Antibody Fv edits against an HPt domain-containing protein

The target is the HPt domain-containing protein from Arthrobacter sp. MN05-02, with this sequence: MSFLVTFTSLLGPRIARIEAAFTDKDREELITALLSLHASSTMAGAQRLQATTTHALAAEPIEDQTPGPLLEQLAAEAREFEDAARAYLQDEGVPTRTPGV
The binder is an antibody Fv, its heavy chain marked H: and its light chain L:, with each chain numbered in sequence and unprefixed residues belonging to the target; it began as: VH: DVQLQESGPSLVKPSQTLSLTCSVTGDSINNPFLSWIRKFPGNRLEYMGYVLNKNRTRYNPSLKSRISITRDTSKNQYYLDLNSVTTEDTATYYCANIGLQYWGQGTLVTVSA VL: DIVLTQSPATLSVTPGNSVSLSCRASQSVDDELHWYQQKSHESPRLLIKFTSGLESGIPSRFSGSGSGTDFTLSINSVETEDFGMYFCQQSLYFPPTFGGGTKLEIK

Backbone model:
């Protein structure tokens, strides 16, 4: 139950970890950050995030792919999921927190 | 659902190469990641490494000079080679998918003279 | 490598009672702590992902909590099918590492 709330609250930090790994050109950290988002998205049923991270993991060399479009797509998919999750939790009567606090 | 099955010899002599195959079946769209894990006598689990698409790998440093993990994506098969084995490599070997969500049944490999 | 210390090593319980199993990490693993059950002659079975995420098909009597370095797996009203080994695993840092396990046995 609380997994959905925790997953959603961690989307921002997970995407930031990916961005930092690109900035640092840290291949091993980038793979780890992408796998972390991929695995948690799979668990949450966030199919678009899962698919996007799968494609990112396929790049070779992974650290040389263009990060801007990937990061924009991940951010957009995260916002889309957050909105859907918030609506679902409100319909089930589960309290939700305002993002950004 | 994804199904994984390990296959290979159950007995290997010291100094030889341990070679195992993991066959993956089921609906595993866009899941290029496979891991090998082993469980020693006494319940200690050790992550051995992974392979992604295009044979991109990362290995546990404890095994780096001895381990090779490869894949054949057209057959959905993944391979573990561990060279120069000793009796300390006696373990049950598992393959598992991304996130270690789905595991094979495991195969016991005994290294004995 | 991140060391995960599970306690107790063995936990004896009468079916119907509730138990808690502990996993402590040598440094923070954020929420990337997962729980597995392994029965004799079977492969590990994922129970809880990311501290508190119940895996599909796992009974709701299983729950996980904690953060950072201290994590708990709780089993409400233990059933006879729950006896076996339980392992925690972290995925924040490579290599992923496992705890030494807790054996849950009938009292």
């Amino acid at each position: 139950m609380s997994f959905l709330v925790t997953f959603t609250s961690l989307l921002g930090p997970r995407i930031a970890r990916i961005e930092a790994a690109f900035t640092d050109k840290d291949r091993e950290e980038l793979i780890t950050a992408l796998l972390s988002l991929h695995a948690s998205s799979t668990m949450a049923g966030a199919q678009r995030l899962q698919a996007t991270t799968t494609h990112a993991l396929a790049a070779e060399p992974i650290e040389d792919q263009t990060p801007g479009p990937l990061l924009e797509q991940l951010a957009a998919e995260a916002r889309e999921f957050e909105d859907a999750a918030r609506a679902y939790l409100q319909d089930e009567g589960v309290p939700t927190r305002t993002p950004g606090v | 659902d994804v199904q994984l099955q390990e296959s290979g010899p159950s007995l290997v002599k010291p100094s030889q190469t341990l070679s195992l195959t993991c066959s993956v079946t089921g609906d595993s769209i866009n899941n290029p990641f496979l891991s090998w894990i082993r469980k020693f006598p006494g319940n200690r689990l050790e992550y051995m490494g992974y392979v992604l698409n295009k044979n991109r790998t990362r290995y546990n440093p404890s095994l780096k000079s001895r381990i090779s993990i490869t894949r054949d994506t057209s057959k959905n098969q993944y391979y573990l080679d561990l060279n120069s084995v000793t009796t300390e490599d006696t373990a049950t070997y598992y393959c598992a998918n991304i996130g270690l969500q789905y595991w094979g049944q495991g195969t016991l490999v005994t290294v004995s003279a | 490598d991140i060391v995960l210390t599970q306690s107790p090593a063995t936990l004896s319980v009468t079916p119907g009672n509730s138990v808690s199993l502990s996993c402590r990490a040598s440094q923070s693993v954020d929420d990337e702590l997962h729980w597995y059950q392994q029965k004799s002659h079977e492969s590990p079975r994922l129970l809880i992902k990311f501290t508190s995420g119940l895996e599909s098909g796992i009974p709701s009597r299983f729950s996980g909590s904690g953060s950072g370095t201290d994590f708990t797996l709780s089993i409400n009203s233990v059933e006879t099918e729950d006896f076996g080994m339980y392992f925690c695993q972290q995925s924040l840092y490579f290599p992923p590492t496992f705890g030494g396990g807790t054996k849950l046995e009938i009292k």
All structures, gains, losses and neutral results described here are computed estimates, not measurements.

1. The first mutant carried H:N30E, which replaced a neutral, polar asparagine in CDR-H1 with a negatively charged glutamate. The edit is predicted to be harmless, neither strengthening nor weakening binding, and the starting design remained the working design. H:Asn30 made no lasting contact with the target, and H:Glu30 made none either. With nothing close enough to feel the new charge, a neutral result is unsurprising.

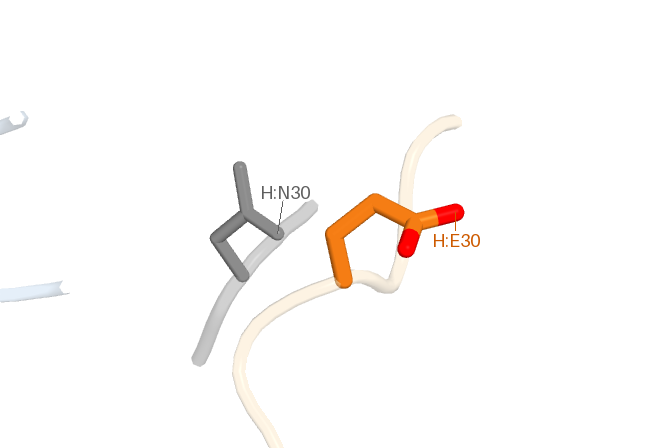
H:N30E with the old side chain in gray and the new one in orange; target residues are blue in these close-ups, but none lies near enough to be drawn here. Each close-up shows one of several predicted models, with close polar atoms joined by dashes; the text goes by what most predictions agree on, which may be fewer bonds.

2. The next mutant combined L:E32L in CDR-L1 with L:E55W in CDR-L2, exchanging two acidic residues for hydrophobic ones. Together they are predicted to weaken binding, so neither was carried forward. L:Glu32 had formed a salt bridge with the target's Arg14 and a hydrogen bond to its Ser36, while L:Glu55 had only grazed Met43. The model could not place the mutant reliably against the target, so no new contacts can be read from it. Leucine cannot replace the charge or the hydrogen bond of glutamate, which probably contributed to the loss, but this mutant cannot separate that effect from the tryptophan's.

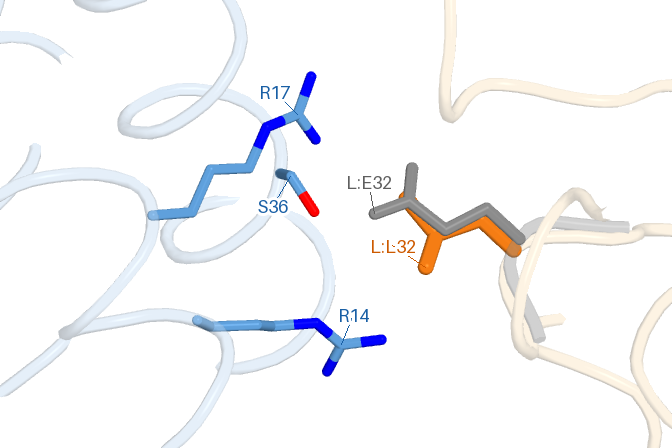
L:E32L, shown with target residues Arg14, Arg17 and Ser36.

3. H:R56T exchanged a long, positively charged arginine in CDR-H2 for a short, neutral threonine. Binding is predicted to be stronger, and the mutant became the working design. The result is instructive because H:Arg56 looked busy: it formed a salt bridge with Glu60, hydrogen-bonded to the backbone of Leu57 and Ala59, and lay against Arg27, Ile31 and Ile62. Yet it also brought its positive charge close to that of Arg27. H:Thr56 kept only the contact with Ile62. A likely reason for the gain is that the smaller, uncharged side chain removed this repulsion at little cost. A long list of contacts does not by itself show that a residue is the best choice.

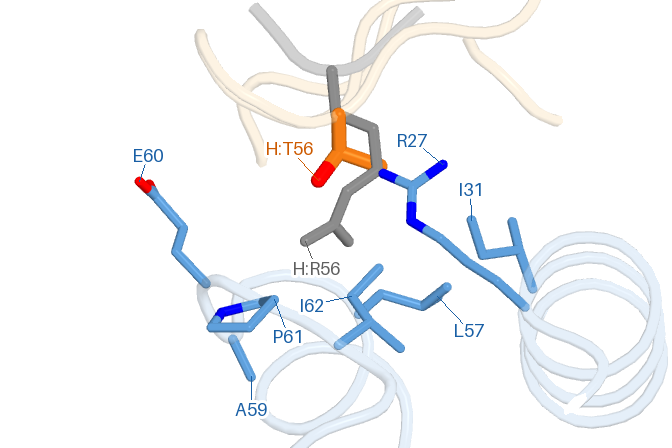
H:R56T, shown with target residues Arg27, Ile31, Leu57, Ala59, Glu60, Pro61 and Ile62.

4. H:N30E was then tried again, now alongside H:Thr56. It is once more predicted to be harmless, and the working design did not change. In this setting H:Asn30 sat at the margin of the interface, with a slight contact to Gln50; H:Glu30 touched Gln50 and Thr54 just as lightly. Such marginal contacts gave the new charge little to act on, which fits the neutral estimate.

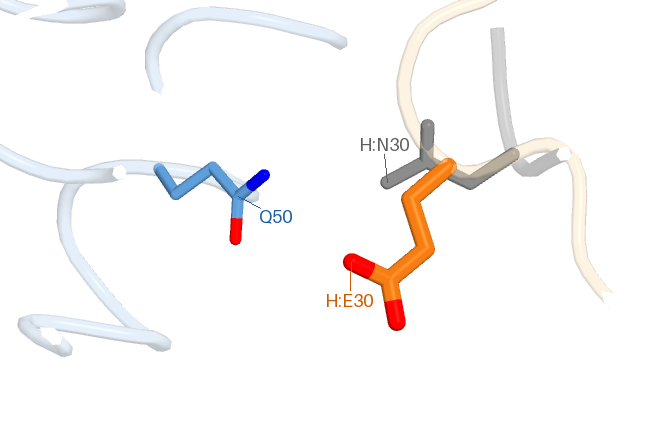
H:N30E in the updated design, shown with target residue Gln50.

5. H:N55E placed a negative charge in CDR-H2, where asparagine had been neutral. The predicted effect on binding is negligible, and the edit was not kept. H:Asn55 had hydrogen-bonded to Arg27 through its backbone and to Glu60 through its side chain. H:Glu55 lost both bonds and brought its acid close to that of Glu60, an arrangement that would ordinarily be unfavorable. The contacts therefore do not explain why the mutant held level.

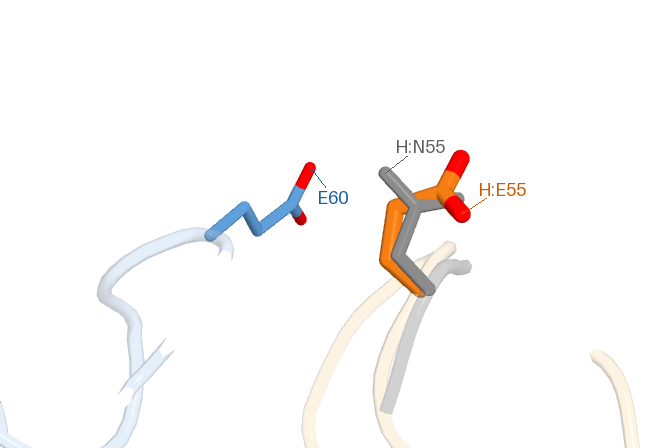
H:N55E, shown with target residue Glu60.

6. L:E55F replaced the acidic residue at position 55 of CDR-L2 with a large, aromatic one. The edit is predicted to be helpful, and it joined the working design. L:Glu55 had no dependable partner on the target, whereas L:Phe55 rested against the side chain of Met43. Elsewhere, the backbone hydrogen bond from L:Leu92 to Arg17 disappeared. The likely benefit is hydrophobic: phenylalanine suits methionine better than a charged carboxylate does. The tryptophan tried earlier at this position came with L:E32L, so its poor showing does not count against aromatic residues here.

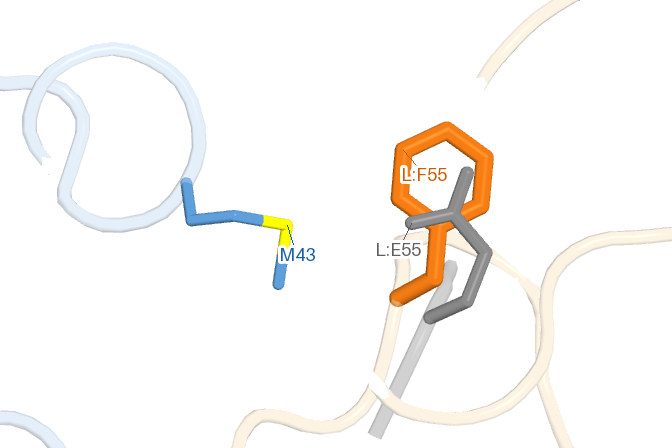
L:E55F, shown with target residue Met43.

7. This mutant paired H:N30E in CDR-H1 with L:L92R in CDR-L3, adding one negative and one positive charge. The pair is predicted to strengthen binding, and both edits were carried forward. H:Asn30 had by now gained a backbone hydrogen bond to His38 and a contact with Gln50; H:Glu30 gave these up for faint contacts with Gln50 and Thr54. L:Leu92 had only skimmed Arg17 and Thr32, while L:Arg92 lay along Arg17 despite their matching charges. Because H:N30E had been neutral twice on its own, L:L92R may account for much of the gain, but it was never tested alone. Nor do the contacts settle why an arginine beside another arginine should help.

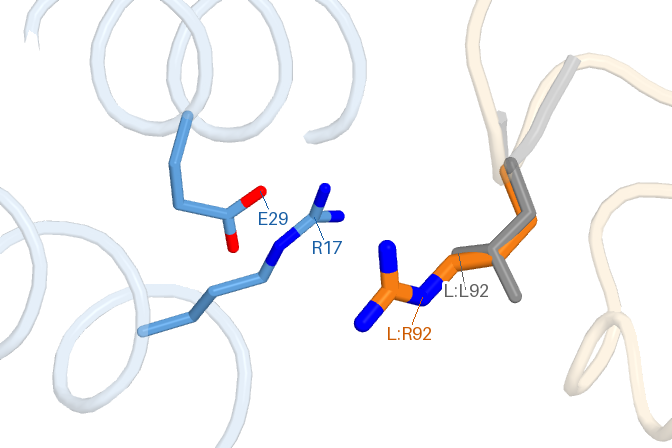
L:L92R, shown with target residues Arg17 and Glu29.

8. L:S52T added one methyl group to a small, polar residue in CDR-L2. It is predicted to make no real difference, and the working design stood. Serine and threonine alike made only slight contact with Ser2 and Phe3, near the start of the target chain. The two side chains share a hydroxyl group and differ little in size, so similar behavior is reasonable.

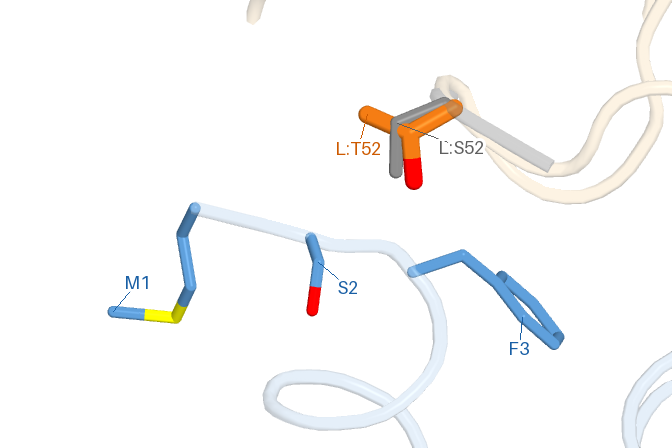
L:S52T, shown with target residues Met1, Ser2 and Phe3.

9. H:T56W returned to position 56 of CDR-H2, replacing the compact threonine with the bulkiest of the natural side chains. Binding is predicted to be far weaker, and the edit was dropped. H:Thr56 had hydrogen-bonded to Arg27. H:Trp56 instead spread over Arg27, Ile31 and Ile62, and L:Arg92 gained a backbone hydrogen bond to Arg17. The added contacts clearly did not pay. Taken with the earlier gain from arginine to threonine, the result suggests that this position favors a small side chain, and that the tryptophan was simply too large.

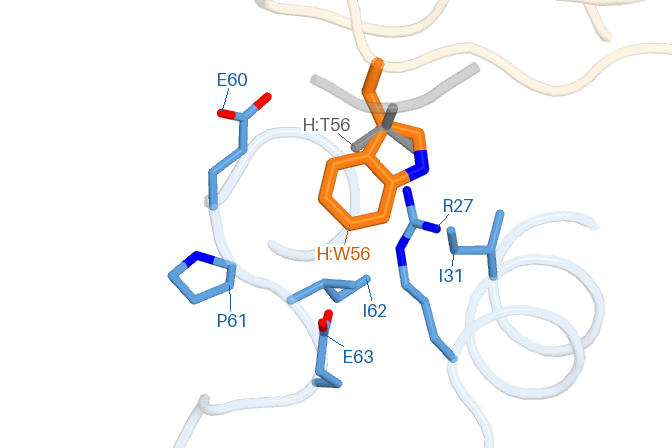
H:T56W, shown with target residues Arg27, Ile31, Glu60, Pro61, Ile62 and Glu63.

10. L:D31R reversed the charge at position 31 of CDR-L1, from negative to positive. The edit is predicted to be harmful, and the working design was retained. L:Asp31 had touched Leu10 and formed a salt bridge with Arg14; L:Arg31 kept the first contact and lost the second. Nearby, L:Glu32 switched its salt bridge from Arg17 to Arg14, and H:Arg58 lost its hydrogen bond to Thr32. Two small gains appeared in CDR-H2, a hydrogen bond from H:Asn53 to the backbone of Ala58 and a contact between H:Asn55 and Glu60. They evidently did not compensate. The simplest reading is that a positive side chain is poorly suited to a surface already carrying Arg14.

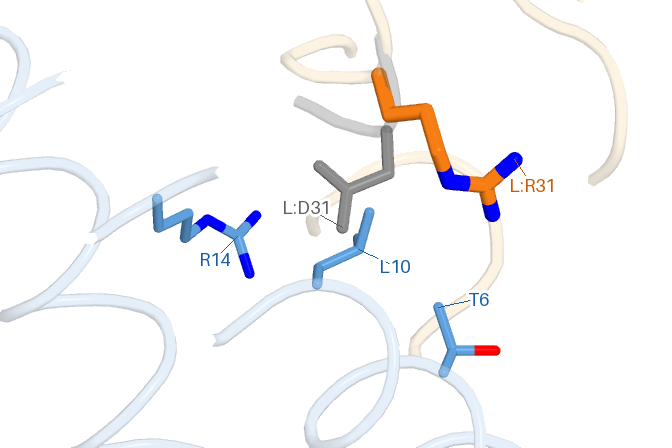
L:D31R, shown with target residues Thr6, Leu10 and Arg14.

11. L:G53I put a branched, hydrophobic side chain where CDR-L2 had a glycine. Binding is predicted to be far weaker, so the glycine stayed. L:Gly53 had made slight contact with Phe3 and Met43, and L:Ile53 pressed more firmly against both. Other contacts shifted: H:Tyr50 met Leu35, H:Arg58 hydrogen-bonded to the backbone of Glu28, and L:Glu32 exchanged Arg17 for Arg14 as its salt-bridge partner, while L:Phe50 lost its contact with Arg14. Since the local hydrophobic contact improved, the cost probably came from fitting a bulky side chain into a place that had held none.

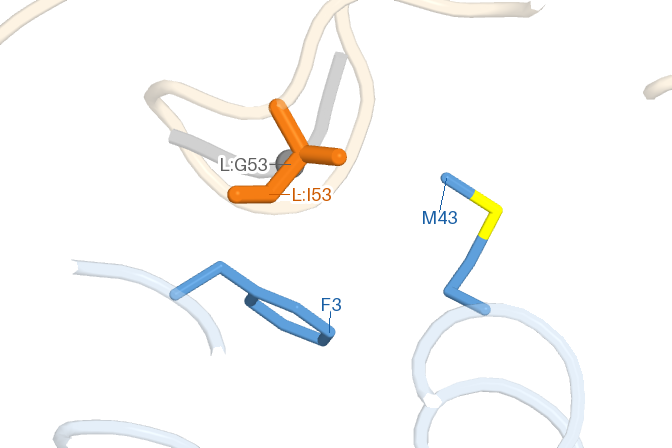
L:G53I, shown with target residues Phe3 and Met43.

12. L:F50L exchanged an aromatic residue in CDR-L2 for a smaller, aliphatic one. The edit is predicted to weaken binding, and it was not adopted. L:Phe50 had covered a patch made by Phe3, Arg14, Ala39 and Ser40. L:Leu50 reached only Phe3 and Ser40. Its smaller surface, without an aromatic ring, is a plausible reason for the loss.

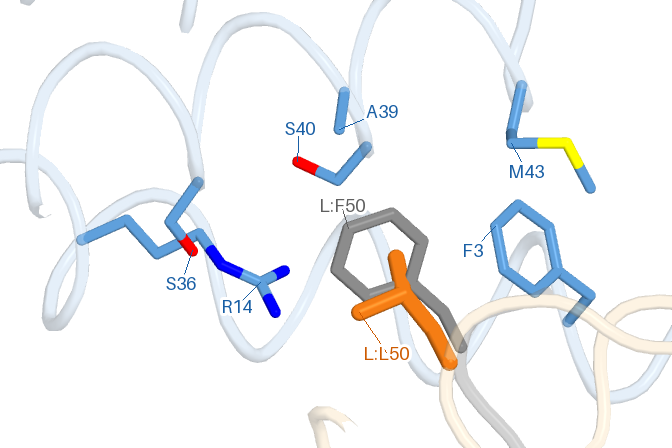
L:F50L, shown with target residues Phe3, Arg14, Ser36, Ala39, Ser40 and Met43.

13. H:I98V shortened a hydrophobic side chain in CDR-H3 by one carbon. The change is predicted to be harmless, and isoleucine remained in the working design. Both residues lay against Leu35 on the target's helical face. Valine is slightly smaller but equally nonpolar and also branches next to the backbone, so it could plausibly serve the same role.

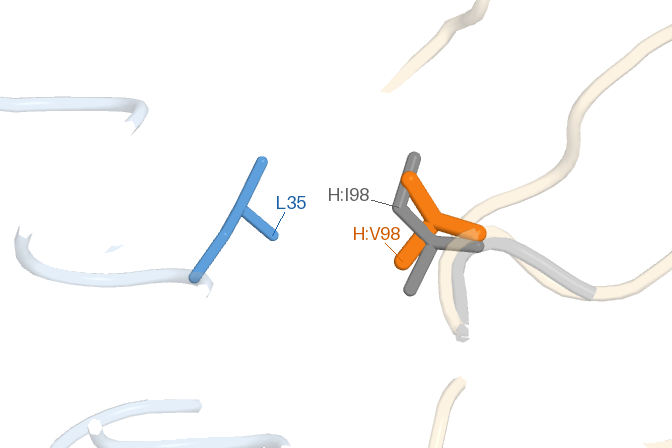
H:I98V, shown with target residue Leu35.

14. H:G99D gave the neighboring CDR-H3 position, a glycine, a short, acidic side chain. It is predicted to be helpful, and the mutant became the working design. H:Gly99 had no settled contact with the target. H:Asp99 formed a hydrogen bond to His38 and lay against Ala39. In CDR-H2, H:Leu52 now met Leu57, and H:Asn53 hydrogen-bonded to the backbone of Ala58. The new polar partner for His38 is the most direct explanation for the gain, though the CDR-H2 contacts may have contributed.

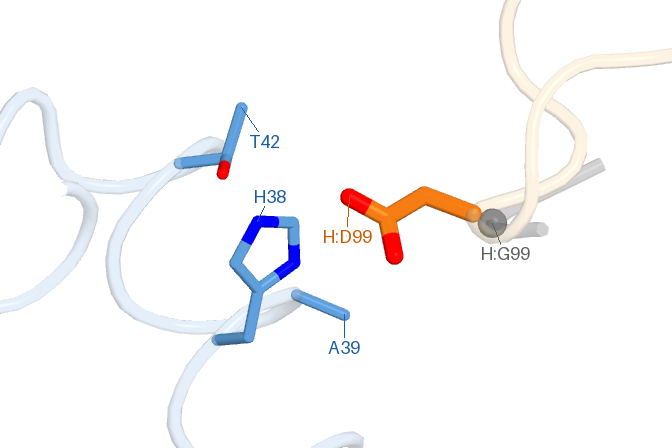
H:G99D, shown with target residues His38, Ala39 and Thr42.

15. L:S52T was tested again in the presence of H:Asp99. The predicted effect is again neutral, and serine was kept. L:Ser52 made a light contact with Phe3, and L:Thr52 touched Ser2 as well, no more firmly. The extra methyl group found little to work with in either setting.

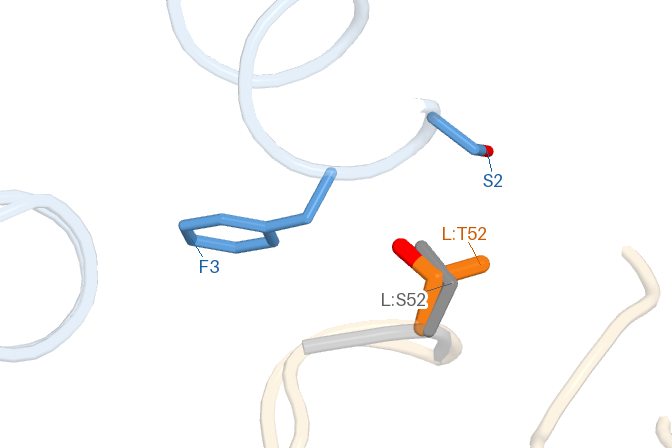
L:S52T in the updated design, shown with target residues Ser2 and Phe3.

16. H:I98L kept the size and nonpolar character of the CDR-H3 isoleucine but moved its branch point. The mutant is predicted to bind less well, and it was set aside. H:Leu98 still lay against Leu35, as isoleucine had. The differences appeared elsewhere: H:Phe33 lost Thr54, H:Leu52 lost Leu57, and H:Asn53 lost its hydrogen bond to the backbone of Ala58. Isoleucine and valine branch next to the backbone, whereas leucine branches one carbon farther out. That change of shape may have disturbed the surrounding fit.

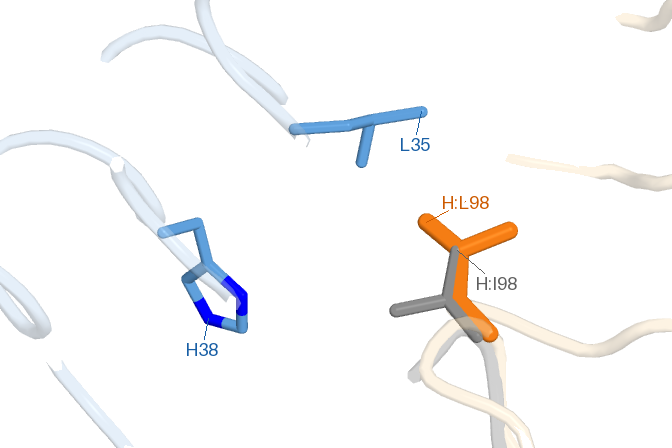
H:I98L, shown with target residues Leu35 and His38.

17. L:G53D tried a small, charged side chain at the CDR-L2 glycine. It is predicted to be harmful, and the glycine was again retained. L:Asp53 made fuller contact with Phe3 and Met43 than glycine had, but H:Asn31 lost its hydrogen bond to His38. A charged group beside two hydrophobic residues is a poor match. As isoleucine also failed here, however, the broader inference is that this position does not easily accept a side chain of either kind.

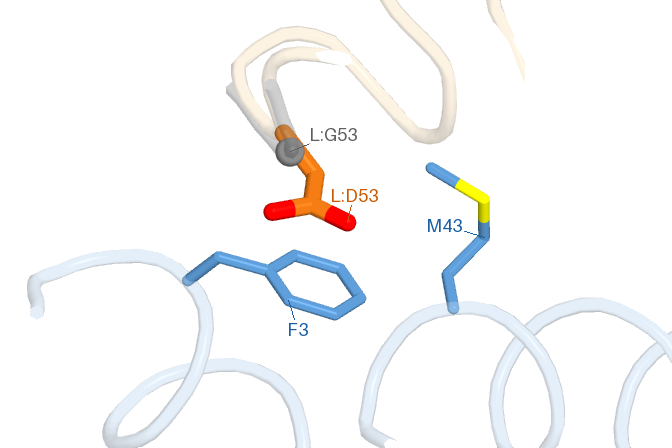
L:G53D, shown with target residues Phe3 and Met43.

18. L:S91H replaced a small serine in CDR-L3 with a larger, ring-bearing histidine. Binding is predicted to weaken, and the edit was not kept. Both residues made only a passing contact with Thr32, and no other contact changed noticeably. The contacts offer no explanation for the loss.

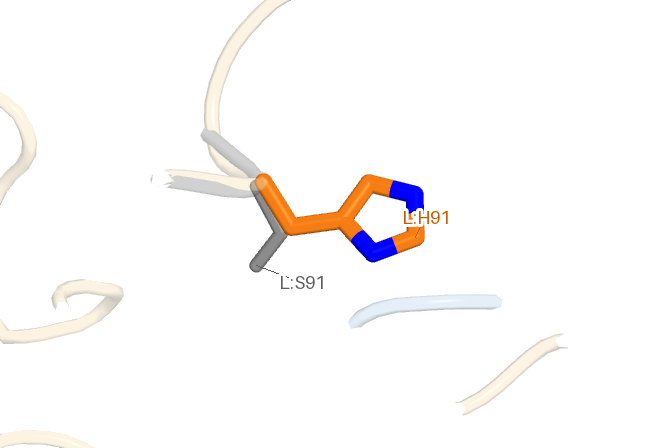
L:S91H, with no target residue close enough to be drawn.

The best design overall was the mutant made with H:G99D, which also carried H:R56T, L:E55F, H:N30E and L:L92R. It is predicted to bind far better than the starting design, and its modelled interface is confident. Its sequence is: VH: DVQLQESGPSLVKPSQTLSLTCSVTGDSIENPFLSWIRKFPGNRLEYMGYVLNKNTTRYNPSLKSRISITRDTSKNQYYLDLNSVTTEDTATYYCANIDLQYWGQGTLVTVSA VL: DIVLTQSPATLSVTPGNSVSLSCRASQSVDDELHWYQQKSHESPRLLIKFTSGLFSGIPSRFSGSGSGTDFTLSINSVETEDFGMYFCQQSRYFPPTFGGGTKLEIK

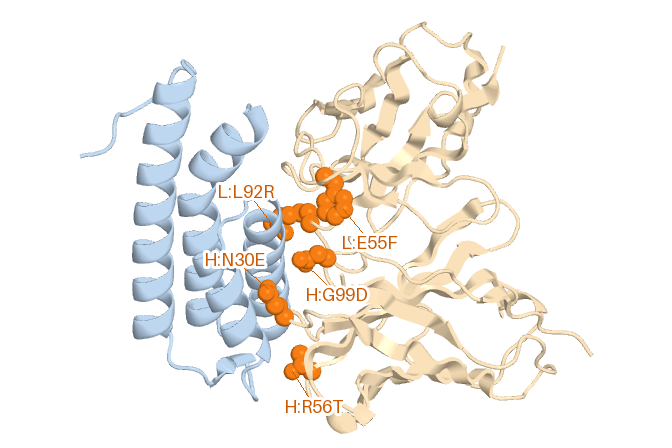
The whole final complex, with the target in pale blue, the binder in pale orange and the side chains that differ from the start as orange spheres.

The predictions favor a binder that matches the target's mixed helical surface patch by patch. Around Leu35, position H:98 wants a compact hydrophobic side chain branched next to the backbone: isoleucine and valine did equally well, and leucine did worse. Beside it, H:99 favors aspartate, which can hydrogen-bond to His38. On the light-chain side, L:50 wants the broad aromatic surface of phenylalanine over Phe3, Arg14, Ala39 and Ser40, and L:55 favors phenylalanine against Met43.

Charge matters most clearly near Arg14 and Arg17. Acidic residues at L:31 and L:32 suit these arginines. Reversing the charge at L:31 was predicted to be harmful; the evidence at L:32 is weaker, because its only replacement came with a second edit. L:Arg92 is an apparent exception, lying along Arg17 in a design that improved, but its own contribution was not isolated. H:Arg58, paired with Glu28 and hydrogen-bonded to Thr32, looks well matched but was never varied.

Size needs equal care. H:56 favors small, neutral threonine over arginine or tryptophan, although both larger residues made more contacts. L:53 is best left as glycine, and L:91 favored serine over histidine. By contrast, H:30 and L:52 tolerated the changes tried and offer little leverage, as did H:55 for its single edit. What to avoid, then, is bulk at H:56, any added side chain at L:53 and positive charge at L:31. More contact was not reliably better: by these predictions, the fit and chemistry of each contact counted for more than the number.